Side-chain changes in a minibinder against cytochrome c4

The target is cytochrome c4 from Gammaproteobacteria: MNFKSLLALFGLTVGLNATAIAADLKAGEETAGAICAGCHMPDGNSVVDMFPKLAGQHAQYLTKQLKDYKSGARTDDTMTGMAATLATDDDIENVAAFFASKEGTVATADDAKVALGKAIYRGGNTTTHLPACMGCHGTNGSGNPAAKFPALAGQHATYTINQLNAFRDGKRANDSNHMMRFVANKMTVAEIEAVANYIAQLK

The starting design is a 78-residue minibinder: GEAEFAAMLAKLLKKIKVVAAKAVKVQMKGKKDPGNKALQAEYMNYFAQMKPLLKSRLYYANRYERARRERIARGEPP

The two are predicted to dock like this:
Amino acid sequence: MNFKSLLALFGLTVGLNATAIAADLKAGEETAGAICAGCHMPDGNSVVDMFPKLAGQHAQYLTKQLKDYKSGARTDDTMTGMAATLATDDDIENVAAFFASKEGTVATADDAKVALGKAIYRGGNTTTHLPACMGCHGTNGSGNPAAKFPALAGQHATYTINQLNAFRDGKRANDSNHMMRFVANKMTVAEIEAVANYIAQLK
Amino acid sequence: GEAEFAAMLAKLLKKIKVVAAKAVKVQMKGKKDPGNKALQAEYMNYFAQMKPLLKSRLYYANRYERARRERIARGEPP
């Protein structure tokens, strides 16, 4: 075989391996429709604000959360049982990739709280040593897939409030190196509500 | 056995899909009519219906997997 034939064959093999490495979005869509859609909607843009939007969330973050629900590192009366129905790592990775491929929408915000929320999100609170949220989650709430920092933009305020309270109270403890528990523990109720409403309308 | 548990899992999945489809329709109506407490209550009713079906599916999934492992340990084909 000539050099071009070897590159073409290697490229085809890499292409097939990339397909095998790449999650199966069709299988993920089938799982999402069968198991997830009743709460999160078929595209992951949940309407009921106690259920997170999953559309556009990083697949690495979603995979970690589903594995943490299965292992008991994260618990929820509903999601612990839901994650347990995903029998294999491939099932988890496929549904995570499917929702990550969807386009997220913004949520409803309480306009009265957005200005304080923006100030906290971008600047933290220097008096209490609360770090700015954007340092990890980005100026646009885009997160960081490699670090498994979730995208926040457009997330329901109620869900965000519930998660920040759970971190603060120690009821959610699956954060690496206590990072979110440390952040949430420095926040007041008013700051939590404000930043959650800023996040809800963030794009 | 394994076959009966597999059949029960398929039956439960069909029931879950029916309730989930109704829940999705109510969520779509709620998007167009935010704050409608009747729609919120209707959604919560479908959510309450889904929970025991999902718990039953988990139960039979565990039963199926246990039966499968025992068959393999006996060296029997599927």
């Amino acid at each position: 075989m000539n050099f071009k034939s070897l590159l073409a064959l290697f490229g085809l093999t890499v292409g097939l391996n990339a397909t095998a490495i790449a999650a199966d979005l069709k299988a993920g869509e089938e799982t999402a429709g069968a198991i997830c859609a009743g709460c999160h909607m078929p595209d992951g843009n949940s309407v009921v604000d106690m259920f997170p939007k999953l559309a556009g969330q990083h697949a690495q973050y979603l995979t970690k959360q589903l594995k943490d629900y299965k292992s008991g590192a994260r618990t929820d009366d509903t999601m612990t049982g839901m994650a347990a129905t995903l029998a294999t790592d491939d099932d988890i990775e496929n549904v995570a990739a499917f929702f990550a491929s969807k386009e997220g929408t913004v949520a409803t915000a309480d306009d009265a709280k957005v200005a304080l929320g923006k100030a906290i999100y971008r600047g933290g609170n220097t008096t209490t040593h609360l770090p700015a949220c954007m340092g990890c989650h980005g100026t646009n709430g885009s997160g960081n897939p490699a670090a498994k920092f979730p995208a926040l933009a457009g997330q329901h305020a109620t869900y965000t409030i519930n998660q920040l309270n759970a971190f603060r109270d120690g009821k959610r403890a699956n954060d690496s190196n206590h990072m979110m528990r440390f952040v949430a523990n420095k926040m007041t109720v008013a700051e939590i509500e404000a930043v959650a409403n800023y996040i809800a309308q963030l794009k | 056995g394994e076959a009966e548990f597999a059949a029960m899992l398929a039956k439960l999945l069909k029931k879950i899909k029916v309730v989930a489809a109704k829940a999705v329709k109510v969520q779509m109506k709620g998007k167009k009519d935010p704050g409608n407490k009747a729609l919120q209550a209707e959604y919560m009713n479908y959510f309450a219906q889904m929970k025991p079906l999902l718990k039953s599916r988990l139960y039979y999934a565990n039963r199926y997997e246990r039966a499968r492992r025992e068959r393999i340990a006996r060296g029997e084909p599927p």

The site has three parts: a helical stretch around target A34 to C39, a largely hydrophobic loop running from M41 to F51, and another helical stretch around M82 to T85. Target G38, having no side chain, leaves its backbone open to close approach. The binder meets this surface with its first and second helices. All structures and binding effects described here are computed, and none has been tested by experiment. Each variant is compared with the baseline, meaning the best design so far.

We begin with Y43F, in the second helix. Binder Y43 hydrogen-bonds to the backbone of target G38 and lies against V48 and F51. Predicted binding is weaker, so tyrosine stays. The variant cannot be placed reliably on the target, but since only the hydroxyl is removed, its hydrogen bond probably matters.

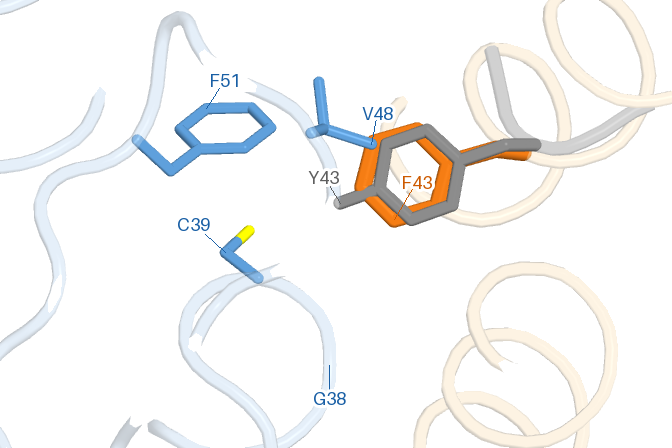
Y43F is shown with the old side chain in gray, the new one in orange, and target G38, C39, V48 and F51 in blue. Throughout, dashed lines are the polar contacts of just the one model drawn; the discussion ignores those that don't recur across predictions.

In the first helix, K17M replaces a lysine that rests on target A34. The calculation disfavors the change, and it is dropped. With no dependable model of this complex, we can only suggest that the charged tip of lysine suits the position better than a nonpolar one.

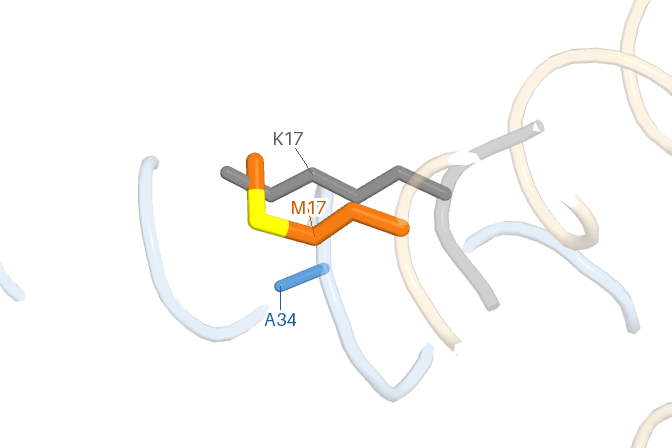
K17M is shown beside target A34.

V24M lengthens a first-helix side chain that sits against target A37, M41 and P42. Predicted affinity is lower, and valine is retained. The new geometry is uncertain, though a compact residue may simply fit this space better.

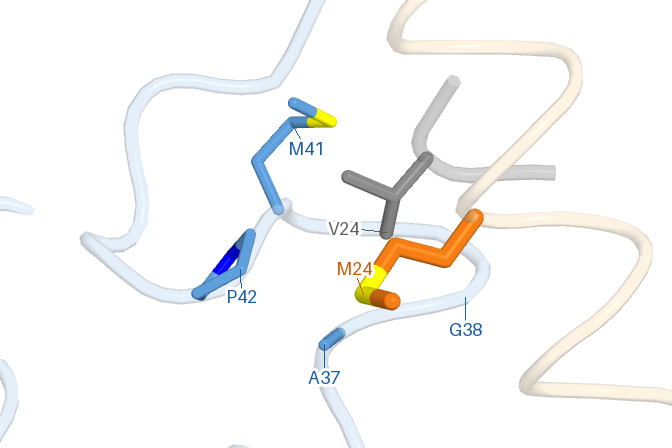
V24M is shown with target A37, G38, M41 and P42.

G30L adds a side chain at a first-helix position with no consistent target contact. The change is predicted to strengthen binding and enters the baseline. Leucine only grazes target V47 and V48, while binder Q27 gains hydrogen bonds to the backbone of target C39 and V48. The benefit may be indirect: leucine favors a helix much more than glycine does and could steady this segment.

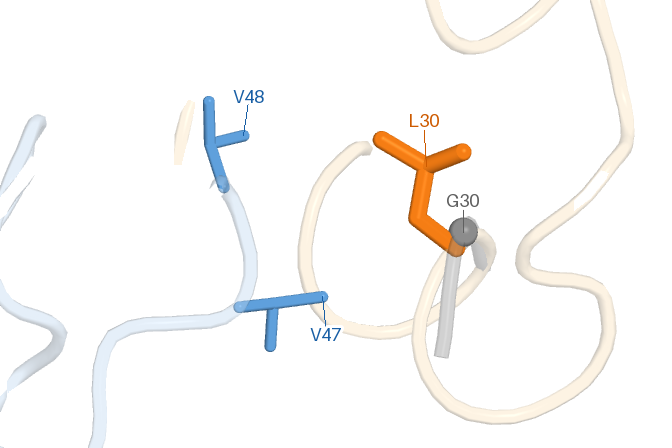
G30L is shown near target V47 and V48.

R57F exchanges a second-helix arginine, which lies against target T85, for an aromatic residue. Predicted affinity is higher, and F57 is carried forward with L30. The ring covers target A84 as well as T85. Binder L13 now reaches target T85 and binder L54 reaches T78 and G81, while binder V24 loses target M41 and binder M50 loses target G38. A flat, uncharged side chain probably seats better on these small residues, letting the interface resettle.

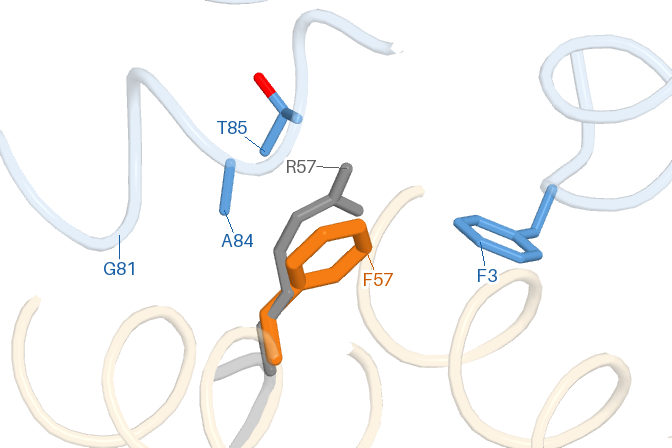
R57F is shown with target F3, G81, A84 and T85, with the old binder laid onto the new pose.

Y43Q puts a flexible amide in place of the tyrosine that links target G38 with V48 and F51. Predicted binding is far weaker, and the baseline stands. No trustworthy arrangement of the complex emerges. Glutamine can donate a hydrogen bond, but it presumably lacks the reach and broad surface of the ring.

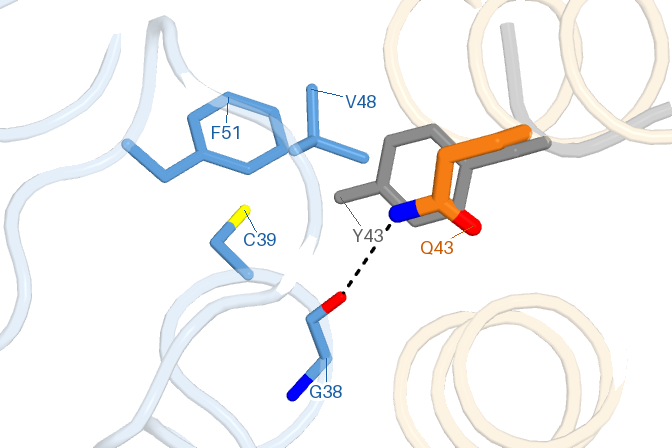
Y43Q is shown with target G38, C39, V48 and F51.

A20N enlarges a first-helix alanine that makes only glancing contact with target A34, I35 and G38. The calculation strongly favors this variant, so N20 joins the baseline. Asparagine hydrogen-bonds to the backbone of target G33, A34 and G38 and fits against A34 and I35. Binder M28 also gains contact with target P42. The likely explanation is that a short amide, able to both donate and accept, spans the gap to backbone groups that a methyl cannot engage.

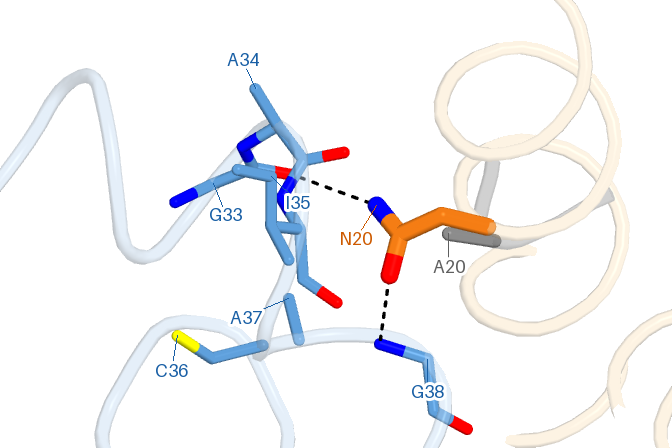
A20N is shown against target residues G33 through G38.

K51Q alters a second-helix lysine that just brushes target T78. Predicted affinity is essentially unchanged, and the baseline keeps lysine. Glutamine does form a hydrogen bond to T78. Polar groups give up bonds to water when they pair, which may cancel the gain here.

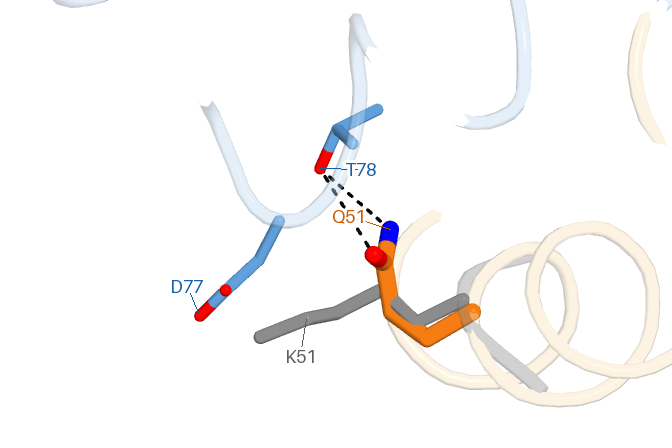
K51Q is shown beside target D77 and T78.

M44W places a large ring in the second helix, where binder M44 touches target M50. The calculation has no clear preference, so the change is not kept. Tryptophan spreads over target V48, M50 and F51, while binder Q27 loses its hydrogen bond to target C39. The extra packing may be offset by small adjustments nearby.

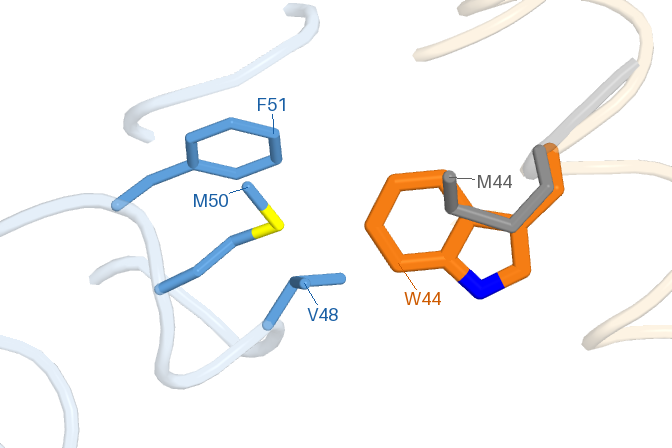
M44W is shown with target V48, M50 and F51.

Y43E introduces a negative charge where tyrosine bonds to target G38 and covers V48 and F51. It is predicted to destabilize the complex greatly and is set aside. Glutamate only skims target G38, C39, V48 and F51, and binder Q27 loses its packing against V48. A carboxylate cannot donate to a backbone carbonyl and is costly to bury. Taken together, the phenylalanine, glutamine and glutamate variants suggest that this position needs both ring and hydroxyl.

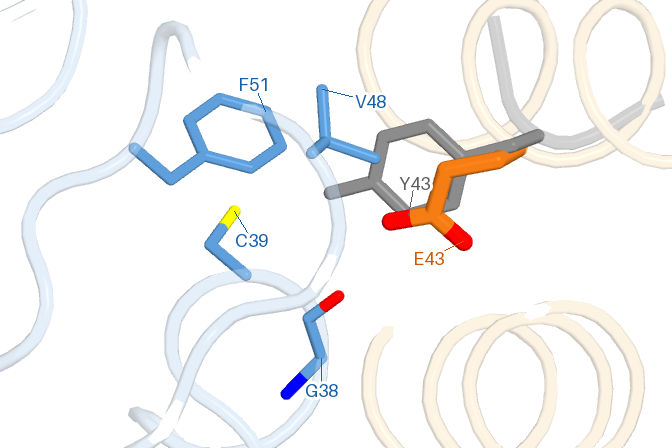
Y43E is shown with target G38, C39, V48 and F51.

Q27H changes a first-helix glutamine that now hydrogen-bonds to the backbone of target A37, G38, C39 and V47 and leans on M41 and V48. Predicted binding is about as strong as before, and Q27 remains. Histidine bonds to the backbone of target G38, V47 and V48 and fits against C39, M41 and S46 to V48. Neighboring contacts shift too, with binder M28 trading target P42 for M41. One polar network seems to substitute for another.

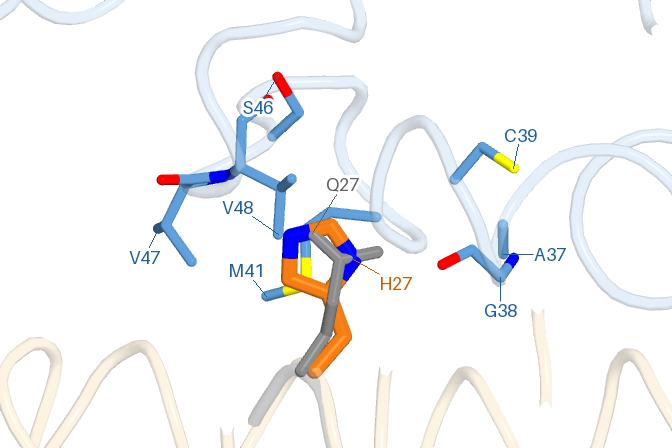
Q27H is shown among target A37, G38, C39, M41, S46, V47 and V48.

K17L sets a branched hydrophobic residue where lysine meets target A34. The change is predicted to weaken binding and is not adopted. Leucine still touches A34, but binder L13 loses target T85. As methionine is also disfavored here, lysine probably contributes through its charge or its compatibility with water, although the contacts do not establish this.

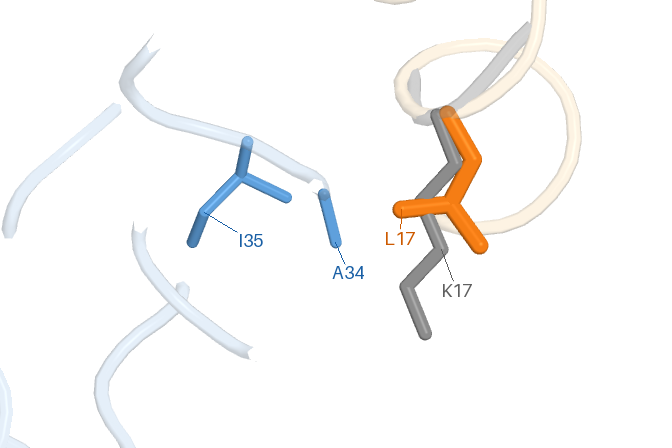
K17L is shown beside target A34 and I35.

Q27V removes the amide that bonds to the target backbone at A37 to C39 and at V47. Predicted affinity stays roughly level, leaving the baseline as it is. Valine touches only target M41. Binder K31 and Y43 gain packing against target M41 and G38, respectively, while binder A23 and V24 lose G38 and P42. The hydrogen bonds of glutamine apparently bring less net benefit than the structure would suggest.

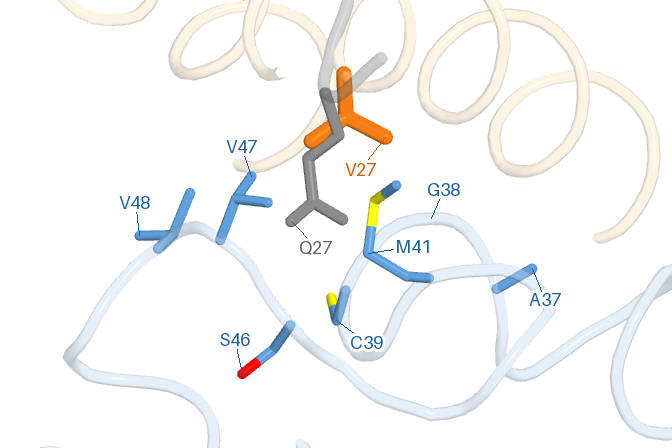
Q27V is shown among target A37, G38, C39, M41, S46, V47 and V48.

Q27Y replaces the same glutamine, with its backbone bonds and its contacts to target M41 and V48, by a phenol ring. This variant is disfavored by the calculation, and glutamine is kept. Tyrosine packs broadly and bonds to the backbone of target C39, V47 and V48, and binder M28 gains target M41. However, binder A23, V24 and Y43 lose their packing against target G38, P42 and V48, respectively. Since histidine and valine are tolerated, the larger ring may be crowding its neighbors.

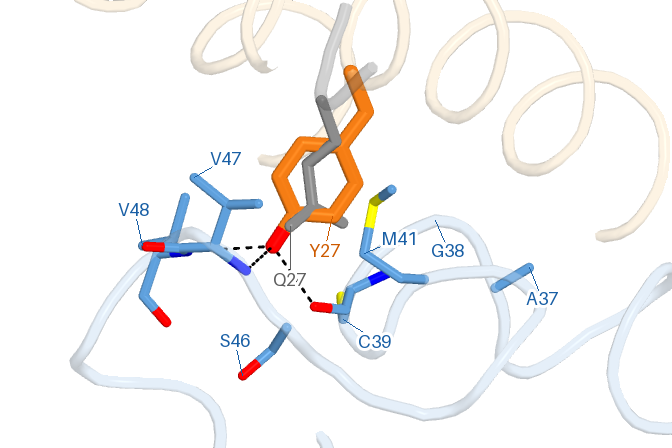
Q27Y is shown among target A37, G38, C39, M41, S46, V47 and V48.

F47T shrinks a second-helix residue that contacts target C39, M50, F51 and T78. Predicted affinity is lower, so phenylalanine stays. Threonine reaches only F51, and binder Q27 loses its hydrogen bond to target C39. The ring probably matters because it bridges all three parts of the site.

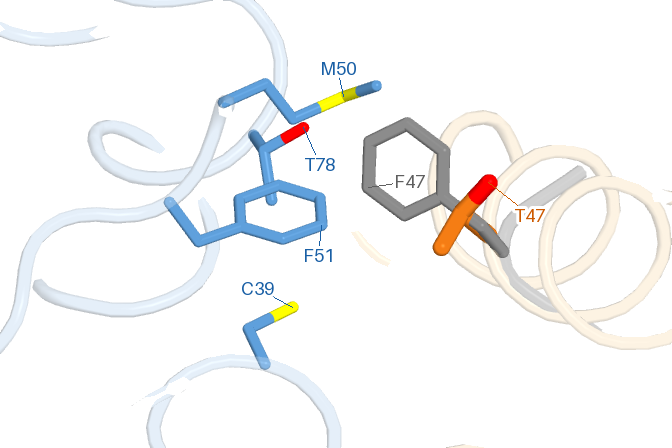
F47T is shown with target C39, M50, F51 and T78.

The best design overall is A20N+G30L+R57F, with a confidently modeled interface and far stronger predicted binding than the start: GEAEFAAMLAKLLKKIKVVNAKAVKVQMKLKKDPGNKALQAEYMNYFAQMKPLLKSFLYYANRYERARRERIARGEPP

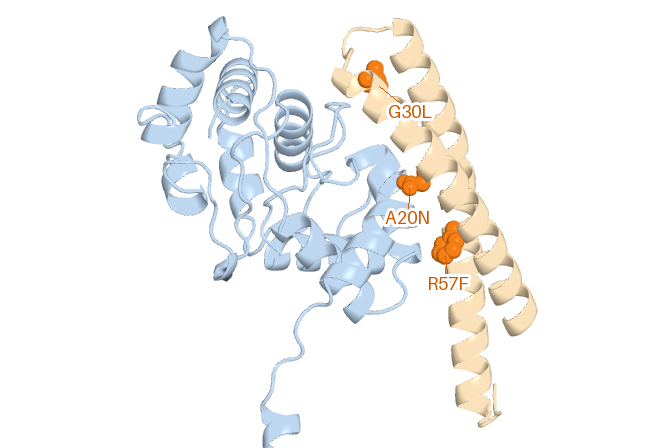
The whole final complex is shown with the target in pale blue, the binder in pale orange, and the side chains that differ from the start as orange spheres.

Against this target, the predictions favor a binder that combines hydrogen bonds to the backbone around target G33 to G38 with hydrophobic packing alongside. Binder position 20 does well with the short amide of asparagine, and position 43 with both the ring and the hydroxyl of tyrosine. Phenylalanine is favored at 47, against target C39, M50, F51 and T78, and at 57, over target A84 and T85. In the binder's first helix, the calculation prefers lysine at 17, compact valine at 24, and leucine over glycine at 30.

Binder position 27 accepts glutamine, histidine or valine, and the added contacts of tryptophan at 44 or glutamine at 51 bring no predicted gain. The predictions argue against replacing Y43, especially with glutamine or glutamate, and against methionine or leucine at 17, methionine at 24, tyrosine at 27 and threonine at 47.